# A helical minibinder against a Chloroflexota transcriptional regulator

A methionine near the end of one target helix is the landmark of this site, with several side chains of the starting binder gathered around it. The target is a transcriptional regulator from a Chloroflexota bacterium, possibly just one domain of it, and the binder is a helical protein of 88 residues. Every structure and binding effect here comes from computational prediction, and none is measured.

Target: MTTGDNPMPTMTEMNSDTRQELIDRLKRIEGQARGIQKMIDDGRDCEQVMTQIAALKAATHALSGEMLEAWTIFCMSHPDRFASPEVAARKMVDLVVKNSR

Starting binder: PLSEEEIREILDEYLKRFEEAKTVDEKIKVIGELVQVFSGNPNVAKVFNTYLYYMLLYQIKDEEEKKKAEEAYEKFKKIIKEFEKALA

That methionine is the target's M76. Binder helix 3 runs along the target from H61 to M76 and also touches A89, M92, V93 and V96. Helix 1 lies against the target's V93, D94 and V97, while helix 4 reaches its R25 and A62. Each round mutates the incumbent, the best design so far, and is judged against it.

## The rim of the site

Round 1 tries Q36E, and the modelled interface is essentially unchanged. This helix 2 position has no steady contact with the target as either glutamine or glutamate, so the new charge has no evident partner. A few contacts appear along helix 3, but the starting design remains the incumbent.

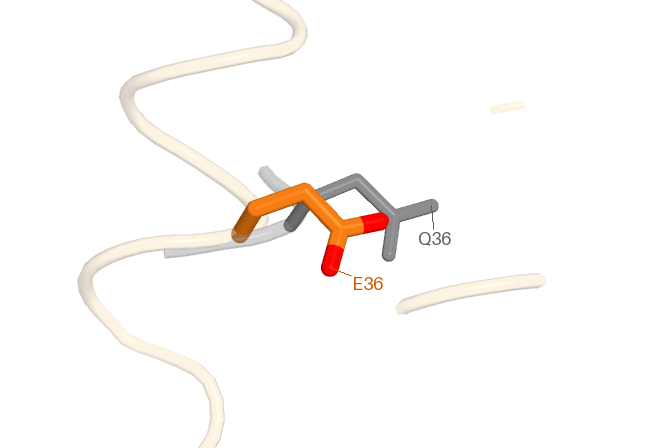
Q36E, with the old side chain gray and the new one orange; target residues, blue in these close-ups, are too distant to be drawn here. Only one of the repeated predictions is pictured each time, with dashes for its possible hydrogen bonds; the discussion ignores those that don't recur across predictions.

With Y54W in round 2, the binder is predicted to bind about as well as before. The tyrosine on helix 3 packs against the target's M76 and hydrogen-bonds to its S77; tryptophan loses that bond and packs against both. More aromatic surface may offset the lost polar contact. The mutation is not kept.

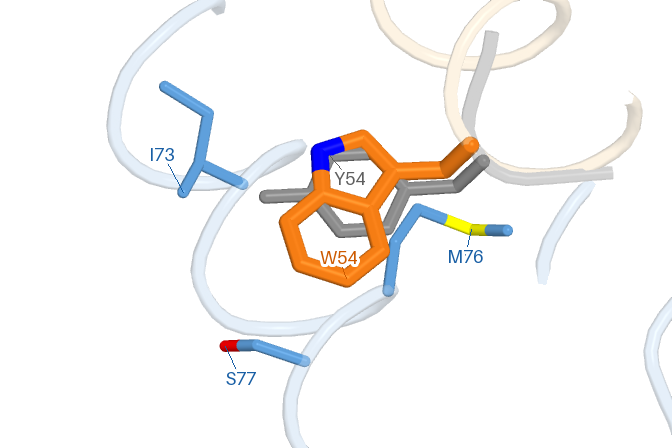
Y54W beside target residues I73, M76 and S77.

Round 3, N41D, is expected to leave affinity where it is. The loop asparagine only grazes the target's S100, whereas aspartate forms a salt bridge with the terminal R101. An ion pair at a chain end, probably mobile and well solvated, may be worth little. The incumbent stands.

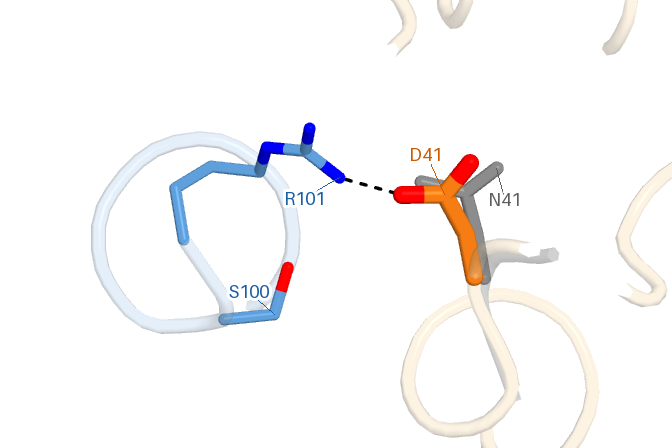
N41D near target residues S100 and R101.

## Helix 3 and the hydrophobic face

Round 4 brings F48W, and the modelled interaction is neither stronger nor weaker. Phenylalanine rests on the target's V93, and the larger indole reaches R90 as well. The binder's D12 gains a salt bridge to that arginine, but its V44 and V47 lose the target's V96. Contacts seem to be redistributed for no net gain, and F48 stays.

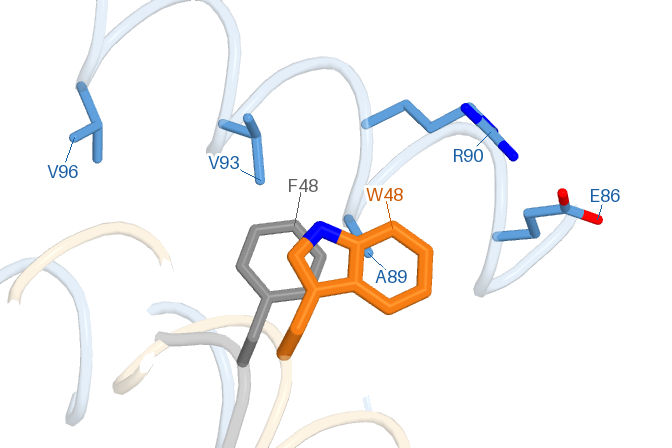
F48W with target residues A89, R90, V93 and V96.

E4Q+F48Y, in round 5, makes no appreciable difference to predicted binding. Glutamine keeps the glutamate's packing on target V97 and adds a hydrogen bond to D94, while tyrosine extends from target V93 to A89. Meanwhile the binder's V47 comes away from the target's L68 and V96, which may cancel those gains. Neither mutation is retained.

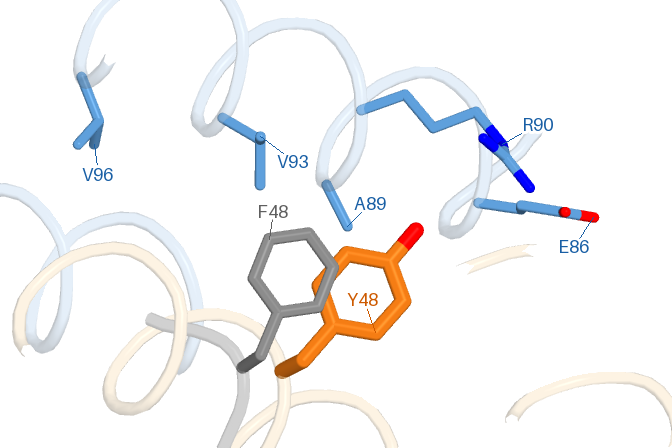
F48Y with target residues E86, A89, R90 and V93.

Round 6 makes Y51V, and the modelled interface improves. The tyrosine packs on the target's M76, A89 and M92; valine keeps the first two and gives up M92. Further along helix 3, Y54 now packs on target S77 and Y58 on target P79, and R8 of helix 1 reaches V97. My inference is that the ring is bulkier than this spot needs, and a compact hydrophobic side chain lets the helix settle. Y51V is carried forward.

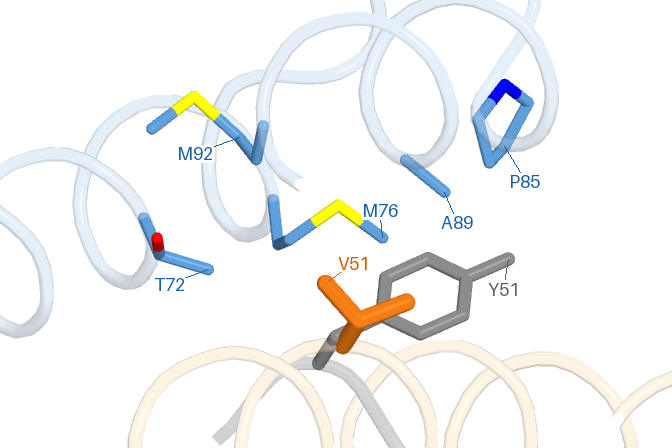
Y51V among target residues T72, M76, A89 and M92.

In round 7, V47Y+F48I is predicted to bind far worse. In the incumbent, V47 nestles among the target's L68, M92 and V96, with F48 on V93. The mutant cannot be placed on the target with any confidence, so there are no new contacts to interpret. A tyrosine crowding the valine's space is a plausible cause, though the isoleucine could contribute too. Both are discarded.

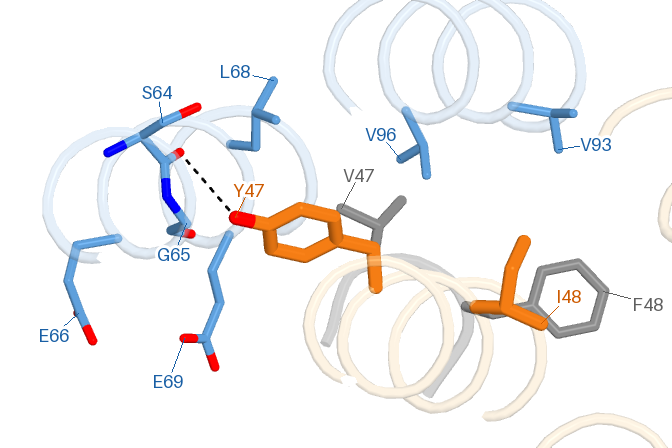
V47Y+F48I with target residues including G65, L68, V93 and V96.

## The acidic edge and its neighbours

Round 8 tests Y73W+E84L on helix 4, with no real change in expected affinity. The binder's Y73 only brushes the target's E69 and I73, and tryptophan packs properly on the isoleucine. Leucine at 84 removes a negative charge near target E66 but itself hardly reaches H61. Both look chemically sensible, yet may be too peripheral to matter, and the incumbent is unchanged.

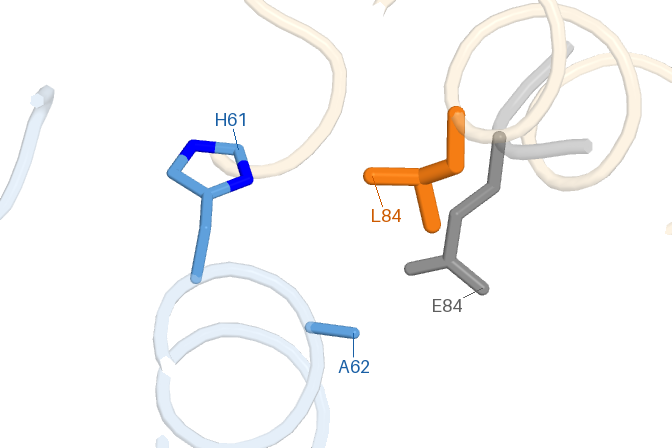
E84L near target residues H61 and A62.

With N43M+Y54L in round 9, the modelled interaction gets weaker. The asparagine hydrogen-bonds to the target's H61, including its backbone; methionine replaces this with packing on H61, G65, L68 and S100. At 54, leucine keeps target M76 but loses the tyrosine's reach to I73 and S77, and the binder's T50 also leaves target T72. Either mutation could be responsible, and the pair is dropped.

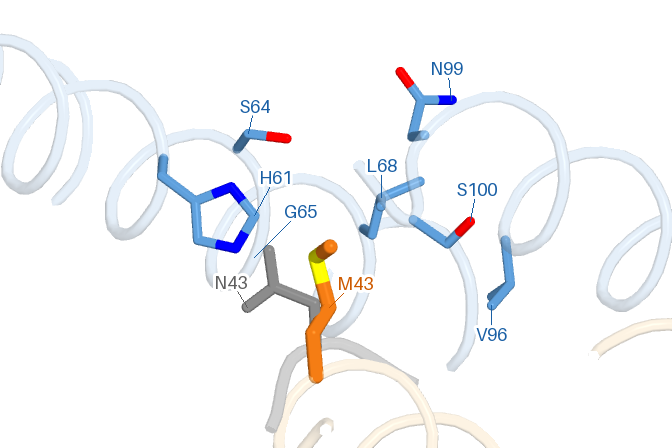
N43M with target residues H61, G65, L68 and S100.

K46H, in round 10, is expected to reduce affinity sharply. The lysine on helix 3 forms a salt bridge with the target's E66 and lies against its E69. Histidine keeps only the E69 packing, and the binder's V47 loses target M92 as well. Shorter and mostly uncharged at neutral pH, histidine is a poor partner for these glutamates, which suggests that a long, positive side chain matters here. K46 stays.

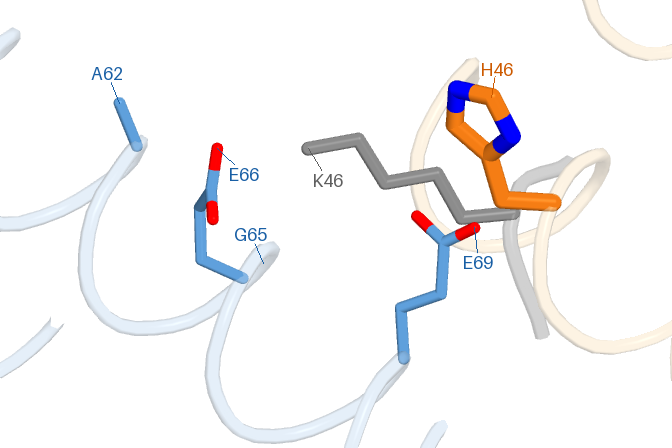
K46H facing target residues G65, E66 and E69.

Round 11 combines M55L+K77R and is predicted to boost binding. Leucine keeps the methionine's packing on target M76 and P85, and touches A89 in place of E86. On helix 4, the binder's K77 scarcely reaches target E69, whereas arginine forms a salt bridge with it. A less flexible hydrophobic side chain and a better ion pair could each help, and this round cannot separate them. Both join Y51V in the incumbent.

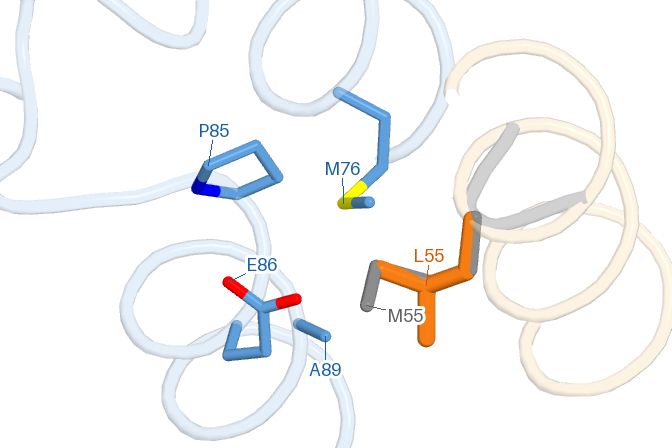
M55L with target residues M76, P85, E86 and A89.

## Helices 1 and 3 along the groove

After E4S in round 12, the modelled interface holds steady. The glutamate packs against the target's V97, which the shorter serine only skims. That contact near the start of helix 1 appears dispensable, but shedding it brings no advantage, so E4 remains.

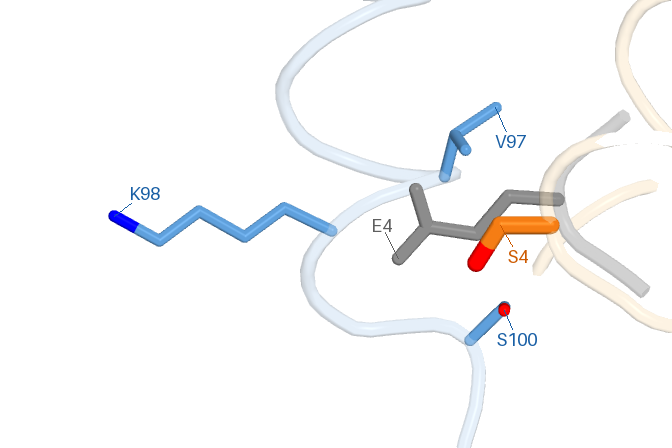
E4S near target residues V97, K98 and S100.

Round 13, V47A, leaves predicted binding much as it was. Alanine retains the target's L68 but cannot reach M92 or V96. The binder's L11 and V44 take up V96 instead, and its N41 hydrogen-bonds to the backbone of target S100. The neighbours seem able to make up for a smaller nonpolar side chain here. The incumbent keeps valine.

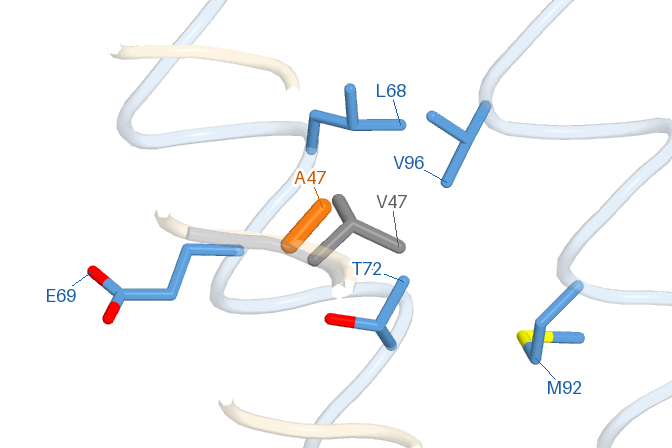
V47A with target residues L68, M92 and V96.

For K46R+E84K in round 14, the modelled interaction stays about as strong. Arginine preserves the lysine's salt bridge to target E66, adds one to E69 and packs on G65. Lysine at 84 ends the like-charge approach to E66 but finds no steady partner. This fits a need for a long cation at 46, although the extra pairing yields no net benefit in this combination. Neither mutation is adopted.

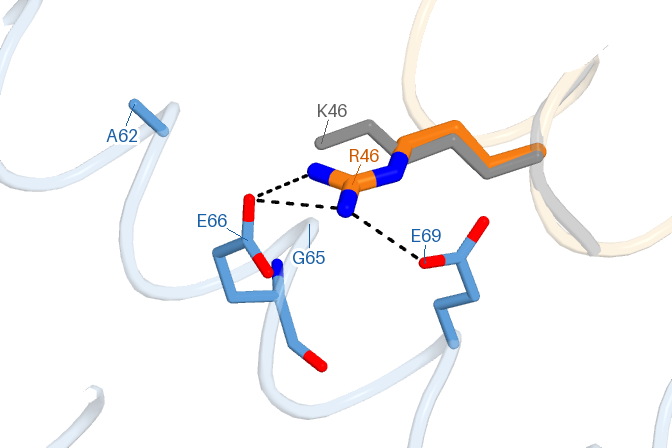
K46R facing target residues G65, E66 and E69.

Round 15 introduces L11Y, which is expected to enhance affinity. The leucine on helix 1 packs on the target's V93; tyrosine covers both V93 and R90, and the adjacent binder residue D12 gains a salt bridge to R90. The ring may steady the arginine where the aspartate can meet it. That bridge also appears with F48W without any benefit, so it is probably not the whole explanation. L11Y is carried forward.

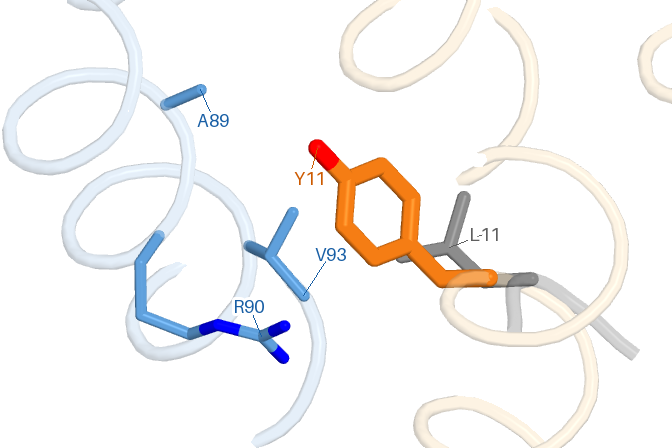
L11Y with target residues A89, R90 and V93.

## Side chains facing the target's H61 to I73 stretch

N43A, in round 16, has no clear effect on predicted binding. Asparagine hydrogen-bonds to the target's H61 and S64, while alanine makes only glancing contact with G65, L68 and V96. Those bonds look important but may do little more than repay the cost of stripping water from the amide. Their loss alone is therefore unlikely to explain round 9. The incumbent keeps N43.

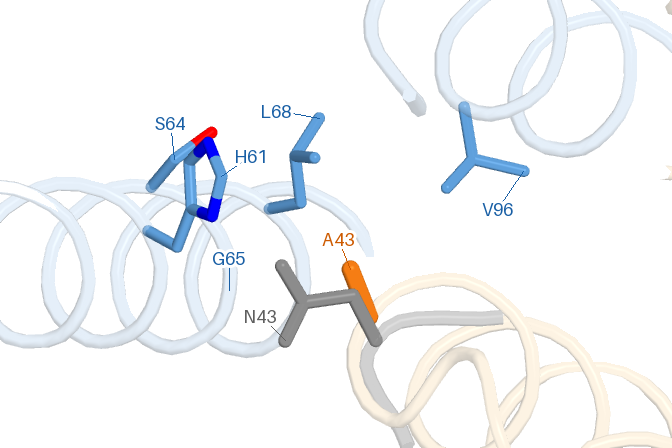
N43A with target residues H61, S64, G65 and L68.

Round 17 tries Y73F, and the modelled interface neither improves nor deteriorates. The tyrosine's faint contact with the target's E69 and I73 disappears along with the hydroxyl. As in round 8, this helix 4 position seems to contribute little, and the mutation is left behind.

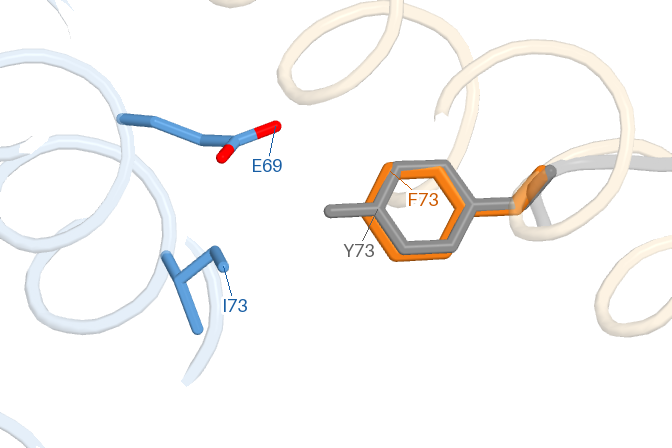
Y73F near target residues E69 and I73.

With V47E in round 18, the modelled interface deteriorates markedly. Glutamate still packs on the target's L68 and V96 and even hydrogen-bonds to T72, but it loses M92, and the binder's V51 comes off target M76. Alanine also loses M92 and is tolerated, so the likelier problem is a carboxylate buried among nonpolar side chains, close to the target's E69. Valine is retained.

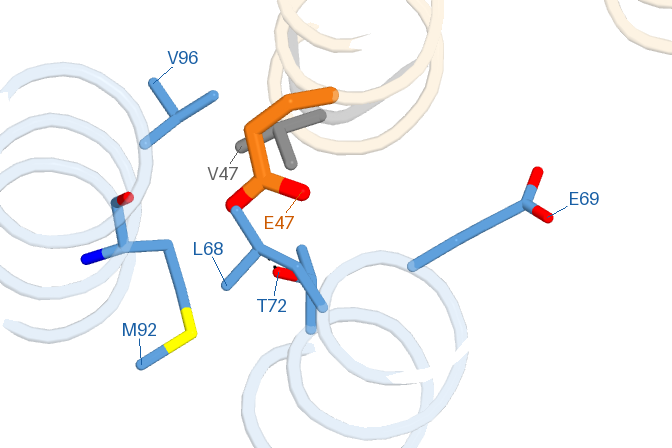
V47E among target residues L68, E69, T72, M92 and V96.

## The assembled interface

The best design is the incumbent from round 15, carrying L11Y+Y51V+M55L+K77R. It is predicted to bind far better than the start, and its interface is modelled with confidence.

Final binder: PLSEEEIREIYDEYLKRFEEAKTVDEKIKVIGELVQVFSGNPNVAKVFNTVLYYLLLYQIKDEEEKKKAEEAYEKFRKIIKEFEKALA

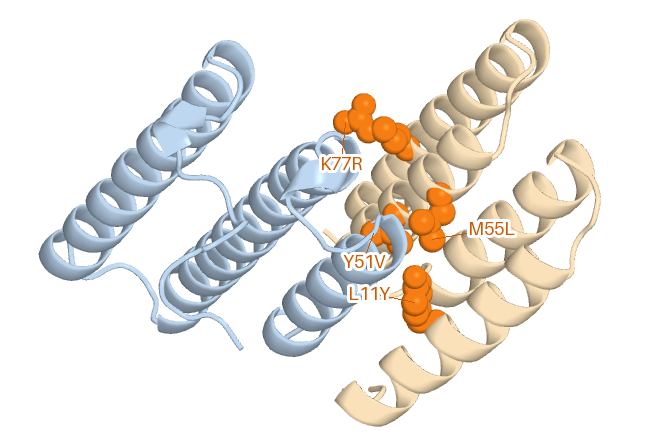
The final complex, with the target pale blue, the binder pale orange and the side chains that differ from the start as orange spheres.

## What the predictions favor

Binder helix 3 carries most of the interface, and the predictions favor a close nonpolar fit along it. Position 47, against the target's L68, M92 and V96, suits valine or alanine. A negative charge there is to be avoided, and probably a large ring too, though tyrosine is tested only alongside F48I. Position 48 accepts different aromatics over target V93. Around the target's M76, valine is preferred to tyrosine at 51, an aromatic serves at 54, and leucine fits at 55.

At the target's E66 and E69, the predictions favor long positive side chains. Position 46 calls for lysine or arginine, and histidine is a poor substitute. Arginine at binder position 77 pairs with E69, although its benefit cannot be separated from that of L55. On helix 1, tyrosine is favored at 11, spanning the target's R90 and V93, with the binder's D12 and R8 pairing with target R90 and D94.

The substitutions tried at binder positions 4, 36, 41, 73 and 84 change little, and 43 tolerates alanine, though N43M+Y54L is best avoided. Extra contacts at the rim do not reliably raise predicted affinity. The predictions favor side chains sized to the hydrophobic face, with charge kept out of it and matched to the target along its edges.